Substitutions in a nanobody designed against a Methylocella tundrae cupin protein

The target is the Cupin 2 conserved barrel domain-containing protein of Methylocella tundrae.

Target sequence: MSRCVRLYSGTDGQSHVEELEWPVGEKRPVRLVHIEESPPGSALDWHVAPCEQYVVTLLGMLEFTTRDGETFILAPGDVLLADDTTGSGHRWRLIDASPWRRMYVEFVRS

Starting nanobody, numbered sequentially along the chain: QVKLQESGGGLVQPGESLTLSCAVSVRLDDLVLLGWYRQAPGKQREMVASISFKDTTTYLDSVKGRFTVSRDNTKNTVKLQMNSLKPEDTAIYYCNARRARRLSSSEYWGQGTQVTVSS

Co-folded model of the target and the binder:
């Protein structure tokens, strides 16, 4: 089931996750779009989002973890709004045997 | 809580087939991803095959075409059909399941079943 999920930096300095309503019809200026692929078995240790961006998963099942122990799964068709640009960050790993193919949509800073 | 129980492991000759089965204590529709991992002595545990709630399957490259993962929602079981077995397939095989709720997930493991392919 497709989901829209947001990662954000809380006032406690930690990354938190929340479910978003789908932003149907919303228009936002975009700085750039790029597609990336990570090979099967890939993971990335603790990091913050480099900027506010959508991360649209096209292939692969991903597990994300925040420092406070929340874990959630993103599957093909899910959209992450990555907005935890400061603080404790998150990590991720592939949990199926496919590559992780995703589209990044980086938003213009306001 | 989700409990997983593997069965079907054993000793076989190269080229033979084996079917692993995993009994799952909850409805399979409650789980987002089911699959099989293996761990050979001295190696890291690796994903072998997975099947999602949408029946999308993925396979480790070295087993693709030889192994088939499937699930039976009426029996709450996951199976791994292993054909054309090779000595390098020797490992403990683990059933794995992930349950996802809105903003959380949980991972569950079986105890493992030994598969040995004679050299």
């Amino acid at each position: 089931m497709s989901r829209c999920v947001r990662l954000y930096s809380g006032t406690d300095g930690q990354s938190h996750v929340e479910e978003l309503e789908w932003p149907v019809g919303e228009k936002r200026p975009v700085r750039l779009v790029h597609i990336e692929e990570s090979p099967p078995g890939s993971a990335l240790d603790w990091h913050v989002a480099p900027c506010e961006q959508y991360v649209v998963t096209l292939l692969g099942m991903l597990e994300f973890t925040t420092r406070d122990g929340e874990t959630f799964i993103l599957a093909p068709g899910d959209v992450l709004l990555a907005d935890d640009t400061t603080g404790s960050g998150h990590r991720w790993r592939l949990i199926d045997a496919s590559p992780w193919r995703r589209m990044y949509v980086e938003f213009v800073r306001s | 809580q989700v409990k997983l129980q593997e069965s079907g492991g054993g000793l076989v000759q190269p080229g033979e087939s084996l079917t692993l089965s995993c009994a799952v204590s909850v409805r399979l529709d409650d789980l987002v991803l089911l699959g099989w991992y293996r761990q050979a002595p001295g190696k890291q545990r690796e994903m072998v095959a997975s099947i999602s709630f949408k029946d999308t399957t993925t396979y480790l490259d070295s087993v693709k075409g030889r192994f088939t993962v499937s699930r039976d929602n009426t029996k709450n079981t996951v199976k791994l059909q292993m054909n054309s077995l090779k000595p390098e397939d020797t490992a403990i095989y683990y059933c794995n399941a992930r349950r996802a709720r809105r903003l959380s997930s949980s991972e569950y493991w079986g105890q493992g079943t030994q598969v040995t392919v004679s050299s």

Every structure and binding effect described here is a computational prediction, not a measurement.

As a result of S105N in CDR3, predicted affinity is neither gained nor lost. Ser105 hydrogen-bonds to target Thr71 through both backbone and side chain, and lies against target Ile73. Asn105 gives up the backbone bonds but keeps a side-chain bond and the Ile73 contact, which apparently suffice. The starting design remains the parent.

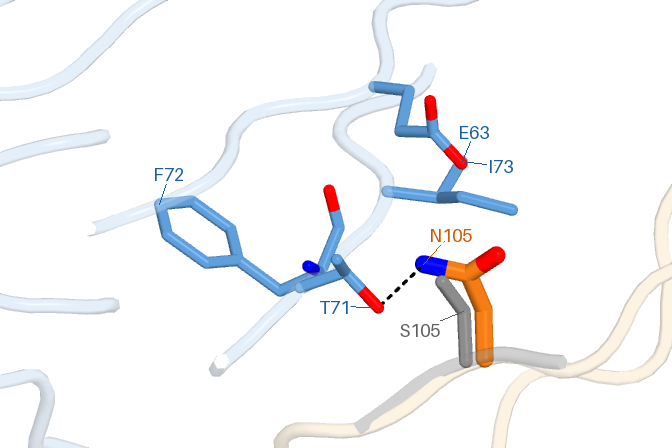
S105N, with the old side chain in gray, the new one in orange, and target Glu63, Thr71, Phe72 and Ile73 in blue. In every panel, a dashed line is a polar contact in that particular model; the description keeps to bonds found in a majority of the models.

Carrying L33D in CDR1, the binder forms a far weaker predicted interaction than the parent does. Leu33 rests against target Met61 and Ile95, whereas the candidate has no reliably modelled binding position. Burying a carboxylate against these nonpolar side chains is probably costly. Leucine is retained.

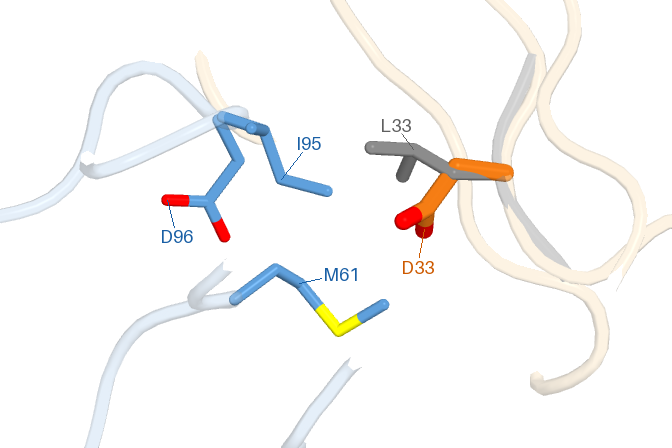
L33D overlaid on the parent's pose, with target Met61, Ile95 and Asp96.

The S50N change in CDR2 sharply decreases the binder's predicted affinity and is discarded. Ser50 only grazes target Asp96 and Ala97, yet with asparagine the complex cannot be modelled with confidence. Such light contact explains little, although the larger amide may lack room beside this target loop.

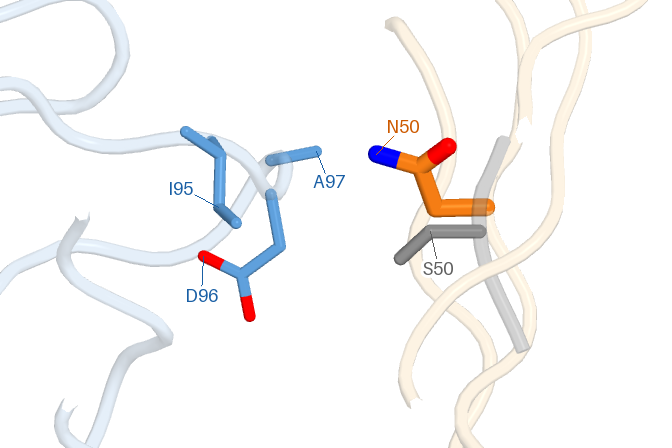
S50N beside target Ile95, Asp96 and Ala97.

With R102H in CDR3, computed affinity is about unchanged, and the parent stands. Arg102 forms a salt bridge with target Glu19 and hydrogen-bonds through its backbone to target Arg3. His102 keeps only the backbone bond, suggesting that the salt bridge contributes little.

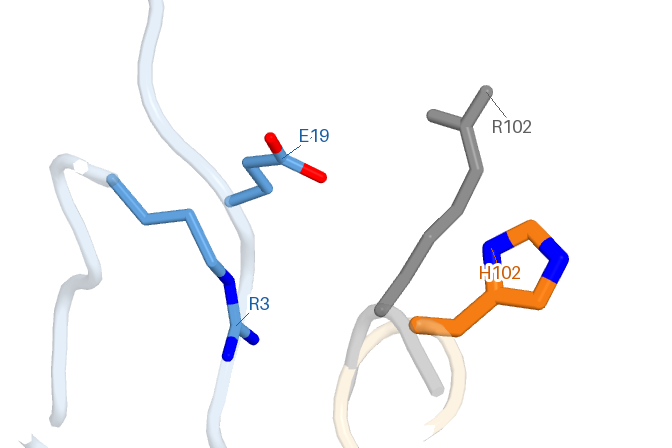
R102H with target Arg3 and Glu19.

The S105T candidate matches the parent in predicted binding and is not adopted. Thr105 loses the bond between its backbone and that of target Thr71 but keeps the other bonds to that residue. It adds a hydrogen bond to target Glu63 and extends its packing from Ile73 to Thr71 and Phe72. These exchanges seem to balance.

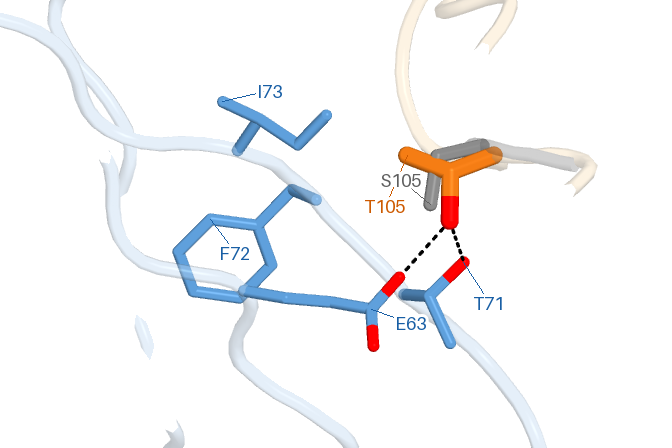
S105T among target Glu63, Thr71, Phe72 and Ile73.

Within CDR3, L103K does not appreciably alter predicted affinity. Leu103 lies along target Val17, Glu18 and Glu19. Lys103 trades this packing for a salt bridge with target Glu70 and hydrogen bonds to the backbones of Val17 and Thr71. Elsewhere, binder Leu33, Met47 and Arg102 gain contacts, while Arg98 and Ser105 lose some. The new polar interactions may merely repay the lost packing, and leucine stays.

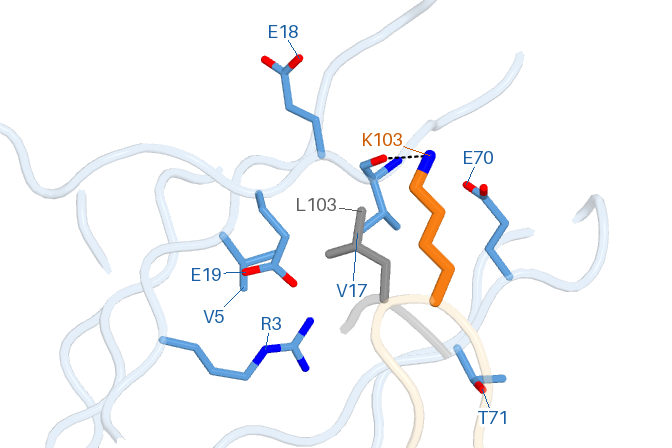
L103K with target Arg3, Val5, Val17, Glu18, Glu19, Glu70 and Thr71.

As a result of L33F, much of the predicted affinity is lost. No dependable binding arrangement emerges to replace the fit of Leu33 against target Met61 and Ile95. Phenylalanine is also hydrophobic, so its rigid, bulky ring is the likely difficulty. The substitution is dropped.

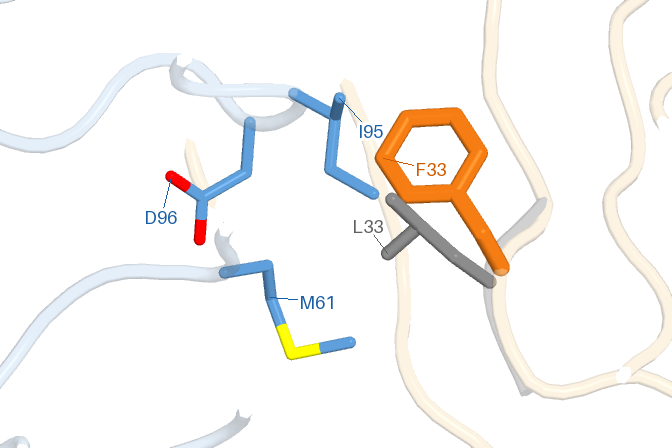
L33F overlaid on the parent's pose, with target Met61, Ile95 and Asp96.

Carrying S104N in CDR3, the binder is predicted to bind about as well as the parent, which is kept. Serine and asparagine both make only marginal contact with target Thr71, so this side chain appears to matter little.

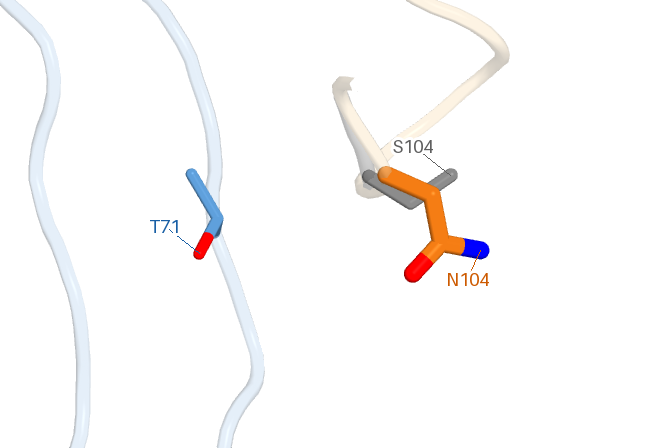
S104N near target Thr71.

The Y59F change in CDR2 leaves computed affinity essentially unaltered and is not carried forward. Either ring just brushes target Ala97, and the tyrosine hydroxyl seems dispensable.

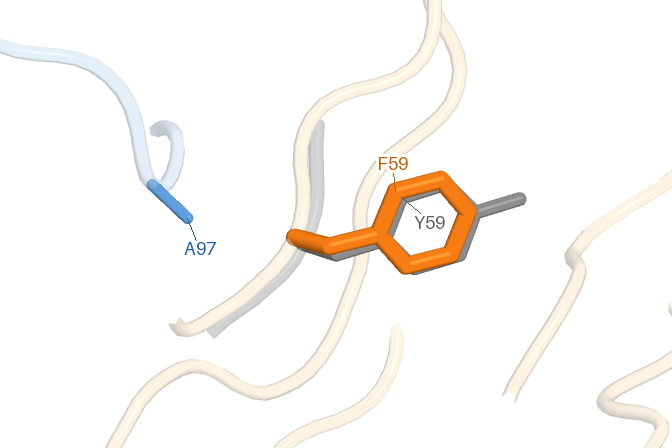
Y59F near target Ala97.

With Y59W, predicted affinity is lost, and tyrosine is retained. Trp59 has the same faint contact with target Ala97, so the contacts do not explain the decline. Since phenylalanine is tolerated, the larger indole may disturb the binder's own local structure.

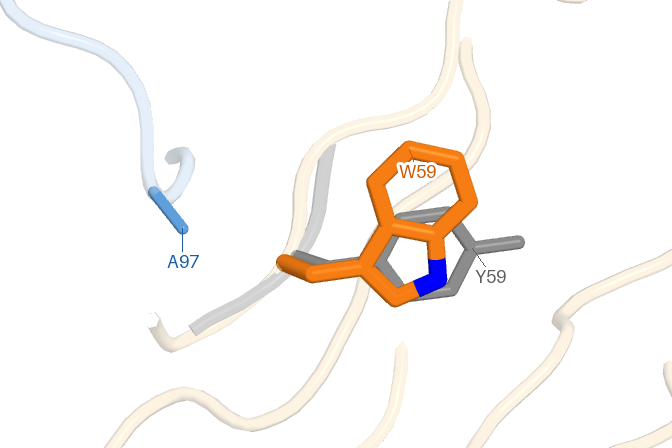
Y59W near target Ala97.

The T58S candidate, altered in CDR2, forms a much weaker predicted interaction than the parent and is rejected. Thr58 sits against target Asp96 and Ala97 and hydrogen-bonds to the Ala97 backbone. Serine preserves the hydroxyl, yet its placement on the target is uncertain. The threonine methyl group may supply packing and hold the hydroxyl in position.

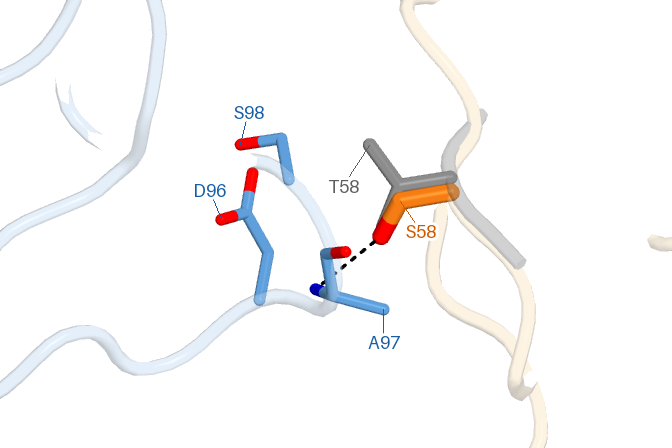
T58S beside target Asp96, Ala97 and Ser98.

Within the binder, L33T greatly decreases predicted affinity, and leucine again stays. The candidate yields no trustworthy model of the complex. Threonine is shorter and more polar than leucine and probably covers target Met61 and Ile95 poorly. Together with aspartate and phenylalanine, it suggests that this site requires both nonpolar character and a particular shape.

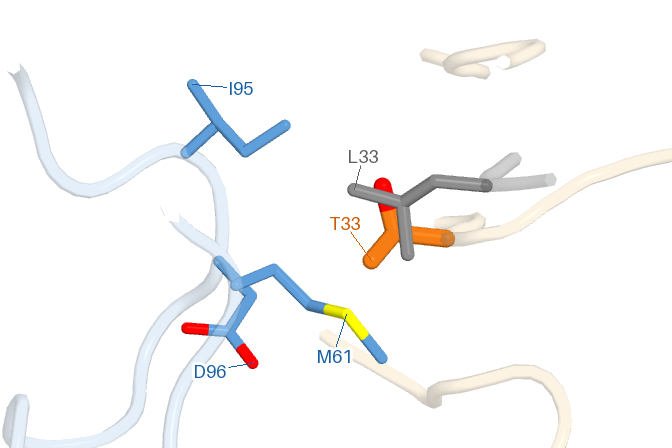
L33T with target Met61, Ile95 and Asp96.

As a result of R98L in CDR3, computed affinity falls, so the parent is unchanged. Arg98 forms a salt bridge with target Glu63 and contacts Ile73 and Ile95, but lies near the like charge of target Arg93. Leu98 escapes that repulsion and keeps only the Ile73 contact. Binder Arg102 gains packing against target Glu19 as Leu103 loses it, and Ser105 loses its bond to the Thr71 backbone. The combined losses may outweigh the relief.

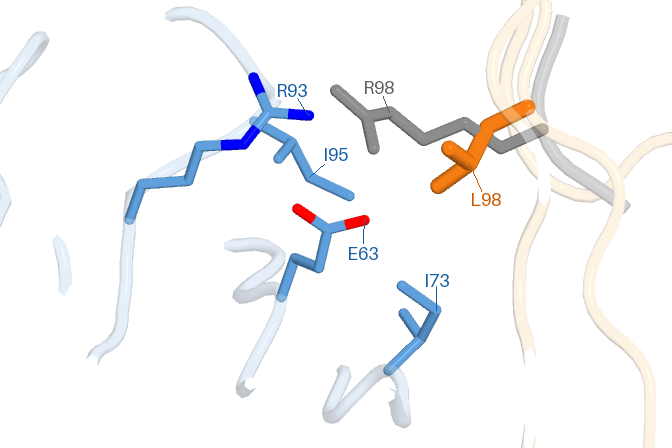
R98L among target Glu63, Ile73, Arg93 and Ile95.

Carrying L103F, the binder forms a stronger predicted interaction and becomes the new parent. Phe103 preserves the packing along target Val17, Glu18 and Glu19, reaches Glu70, and gains a backbone bond to Thr71. Binder Ser105 loses its own bond to that backbone and its Ile73 contact, while Leu33 gains contact with target Asp96 and Met47 with Ile95. Because L103K produces similar shifts without benefit, the ring's broader packing is the likelier source of the gain.

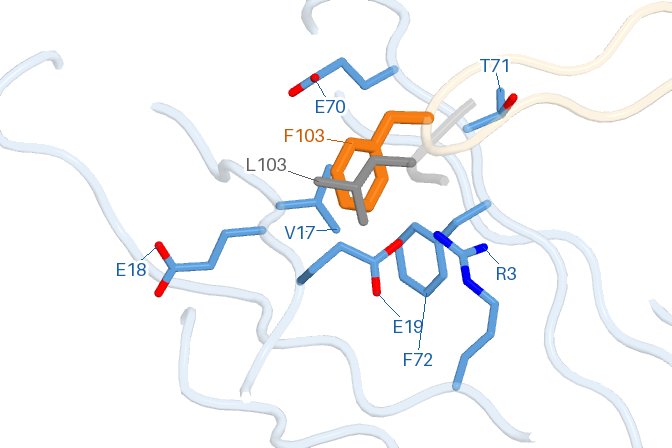
L103F with target Arg3, Val17, Glu18, Glu19, Glu70, Thr71 and Phe72.

In this Phe103 parent, R98I increases predicted affinity and is carried forward. Ile98 gives up the salt bridge with target Glu63 and removes the positive charge near target Arg93, as leucine does, but it preserves contact with target Ile95. Relieving repulsion while keeping that contact plausibly explains the gain. The two substitutions are made in different parents, however, so side-chain shape may not be the whole difference.

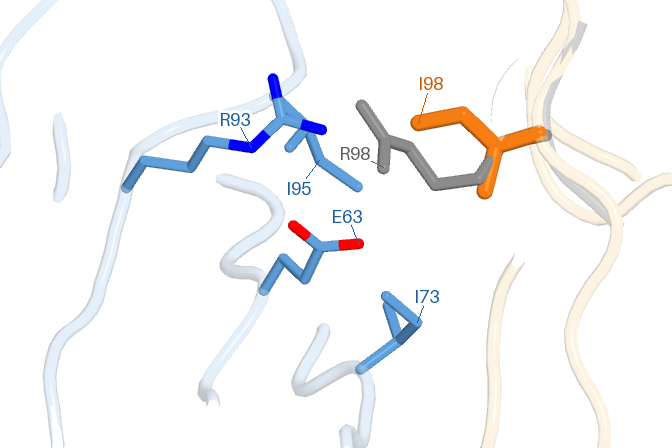
R98I among target Glu63, Ile73, Arg93 and Ile95.

With E107D in CDR3, predicted affinity is lost, and glutamate is kept. Both residues form a salt bridge with target Arg93, but the shorter aspartate also places its charge near target Glu63, where repulsion probably weakens the interaction.

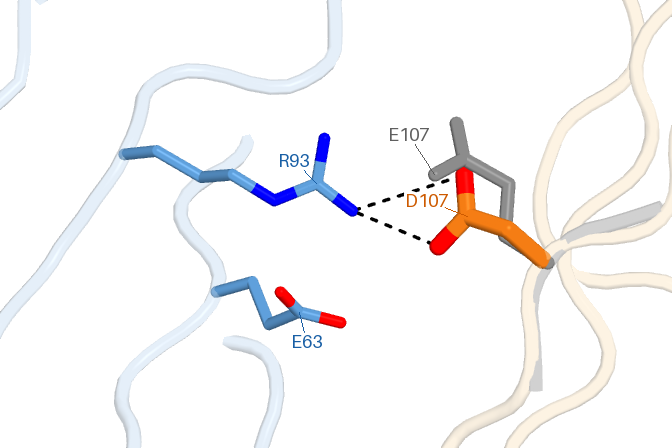
E107D with target Glu63 and Arg93.

The best design overall carries R98I/L103F and is predicted to bind far better than the starting nanobody, with a confidently modelled interface.

Final sequence: QVKLQESGGGLVQPGESLTLSCAVSVRLDDLVLLGWYRQAPGKQREMVASISFKDTTTYLDSVKGRFTVSRDNTKNTVKLQMNSLKPEDTAIYYCNAIRARRFSSSEYWGQGTQVTVSS

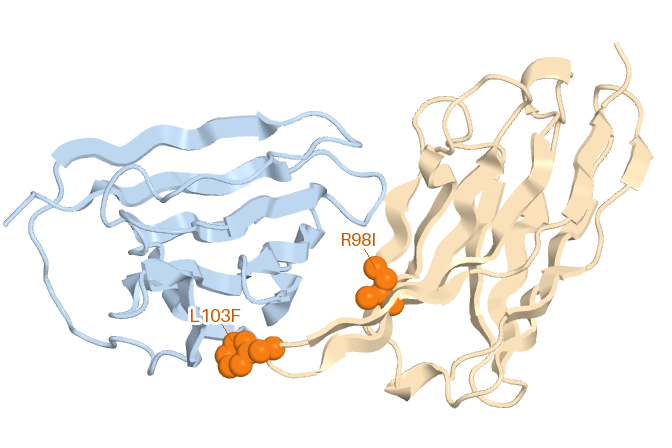
The whole final complex, with the target in pale blue, the binder in pale orange, and side chains that differ from the start as orange spheres.

The predictions favor a close fit around the target loop from Ile95 to Ser98. Binder Leu33, framework Met47 and Ile98 supply aliphatic contacts to Ile95, while Thr58 lies against the loop and hydrogen-bonds to the Ala97 backbone. Binder position 50 appears to need a small side chain. Along the target strands, the models favor an aromatic ring at binder position 103 over Val17 to Glu19, with the backbone of binder residues 103 to 105 bonded to Thr71. Glutamate at position 107 pairs with target Arg93 while staying clear of Glu63.

The predictions tolerate the changes tried at binder positions 102, 104 and 105, as well as phenylalanine at 59. They disfavor aspartate, threonine or phenylalanine at 33, asparagine at 50, serine at 58, tryptophan at 59, leucine at 98 (tried only with Leu103) and aspartate at 107. Overall, they reward well-fitted nonpolar packing over added salt bridges, with like charges kept away from target Glu63 and Arg93.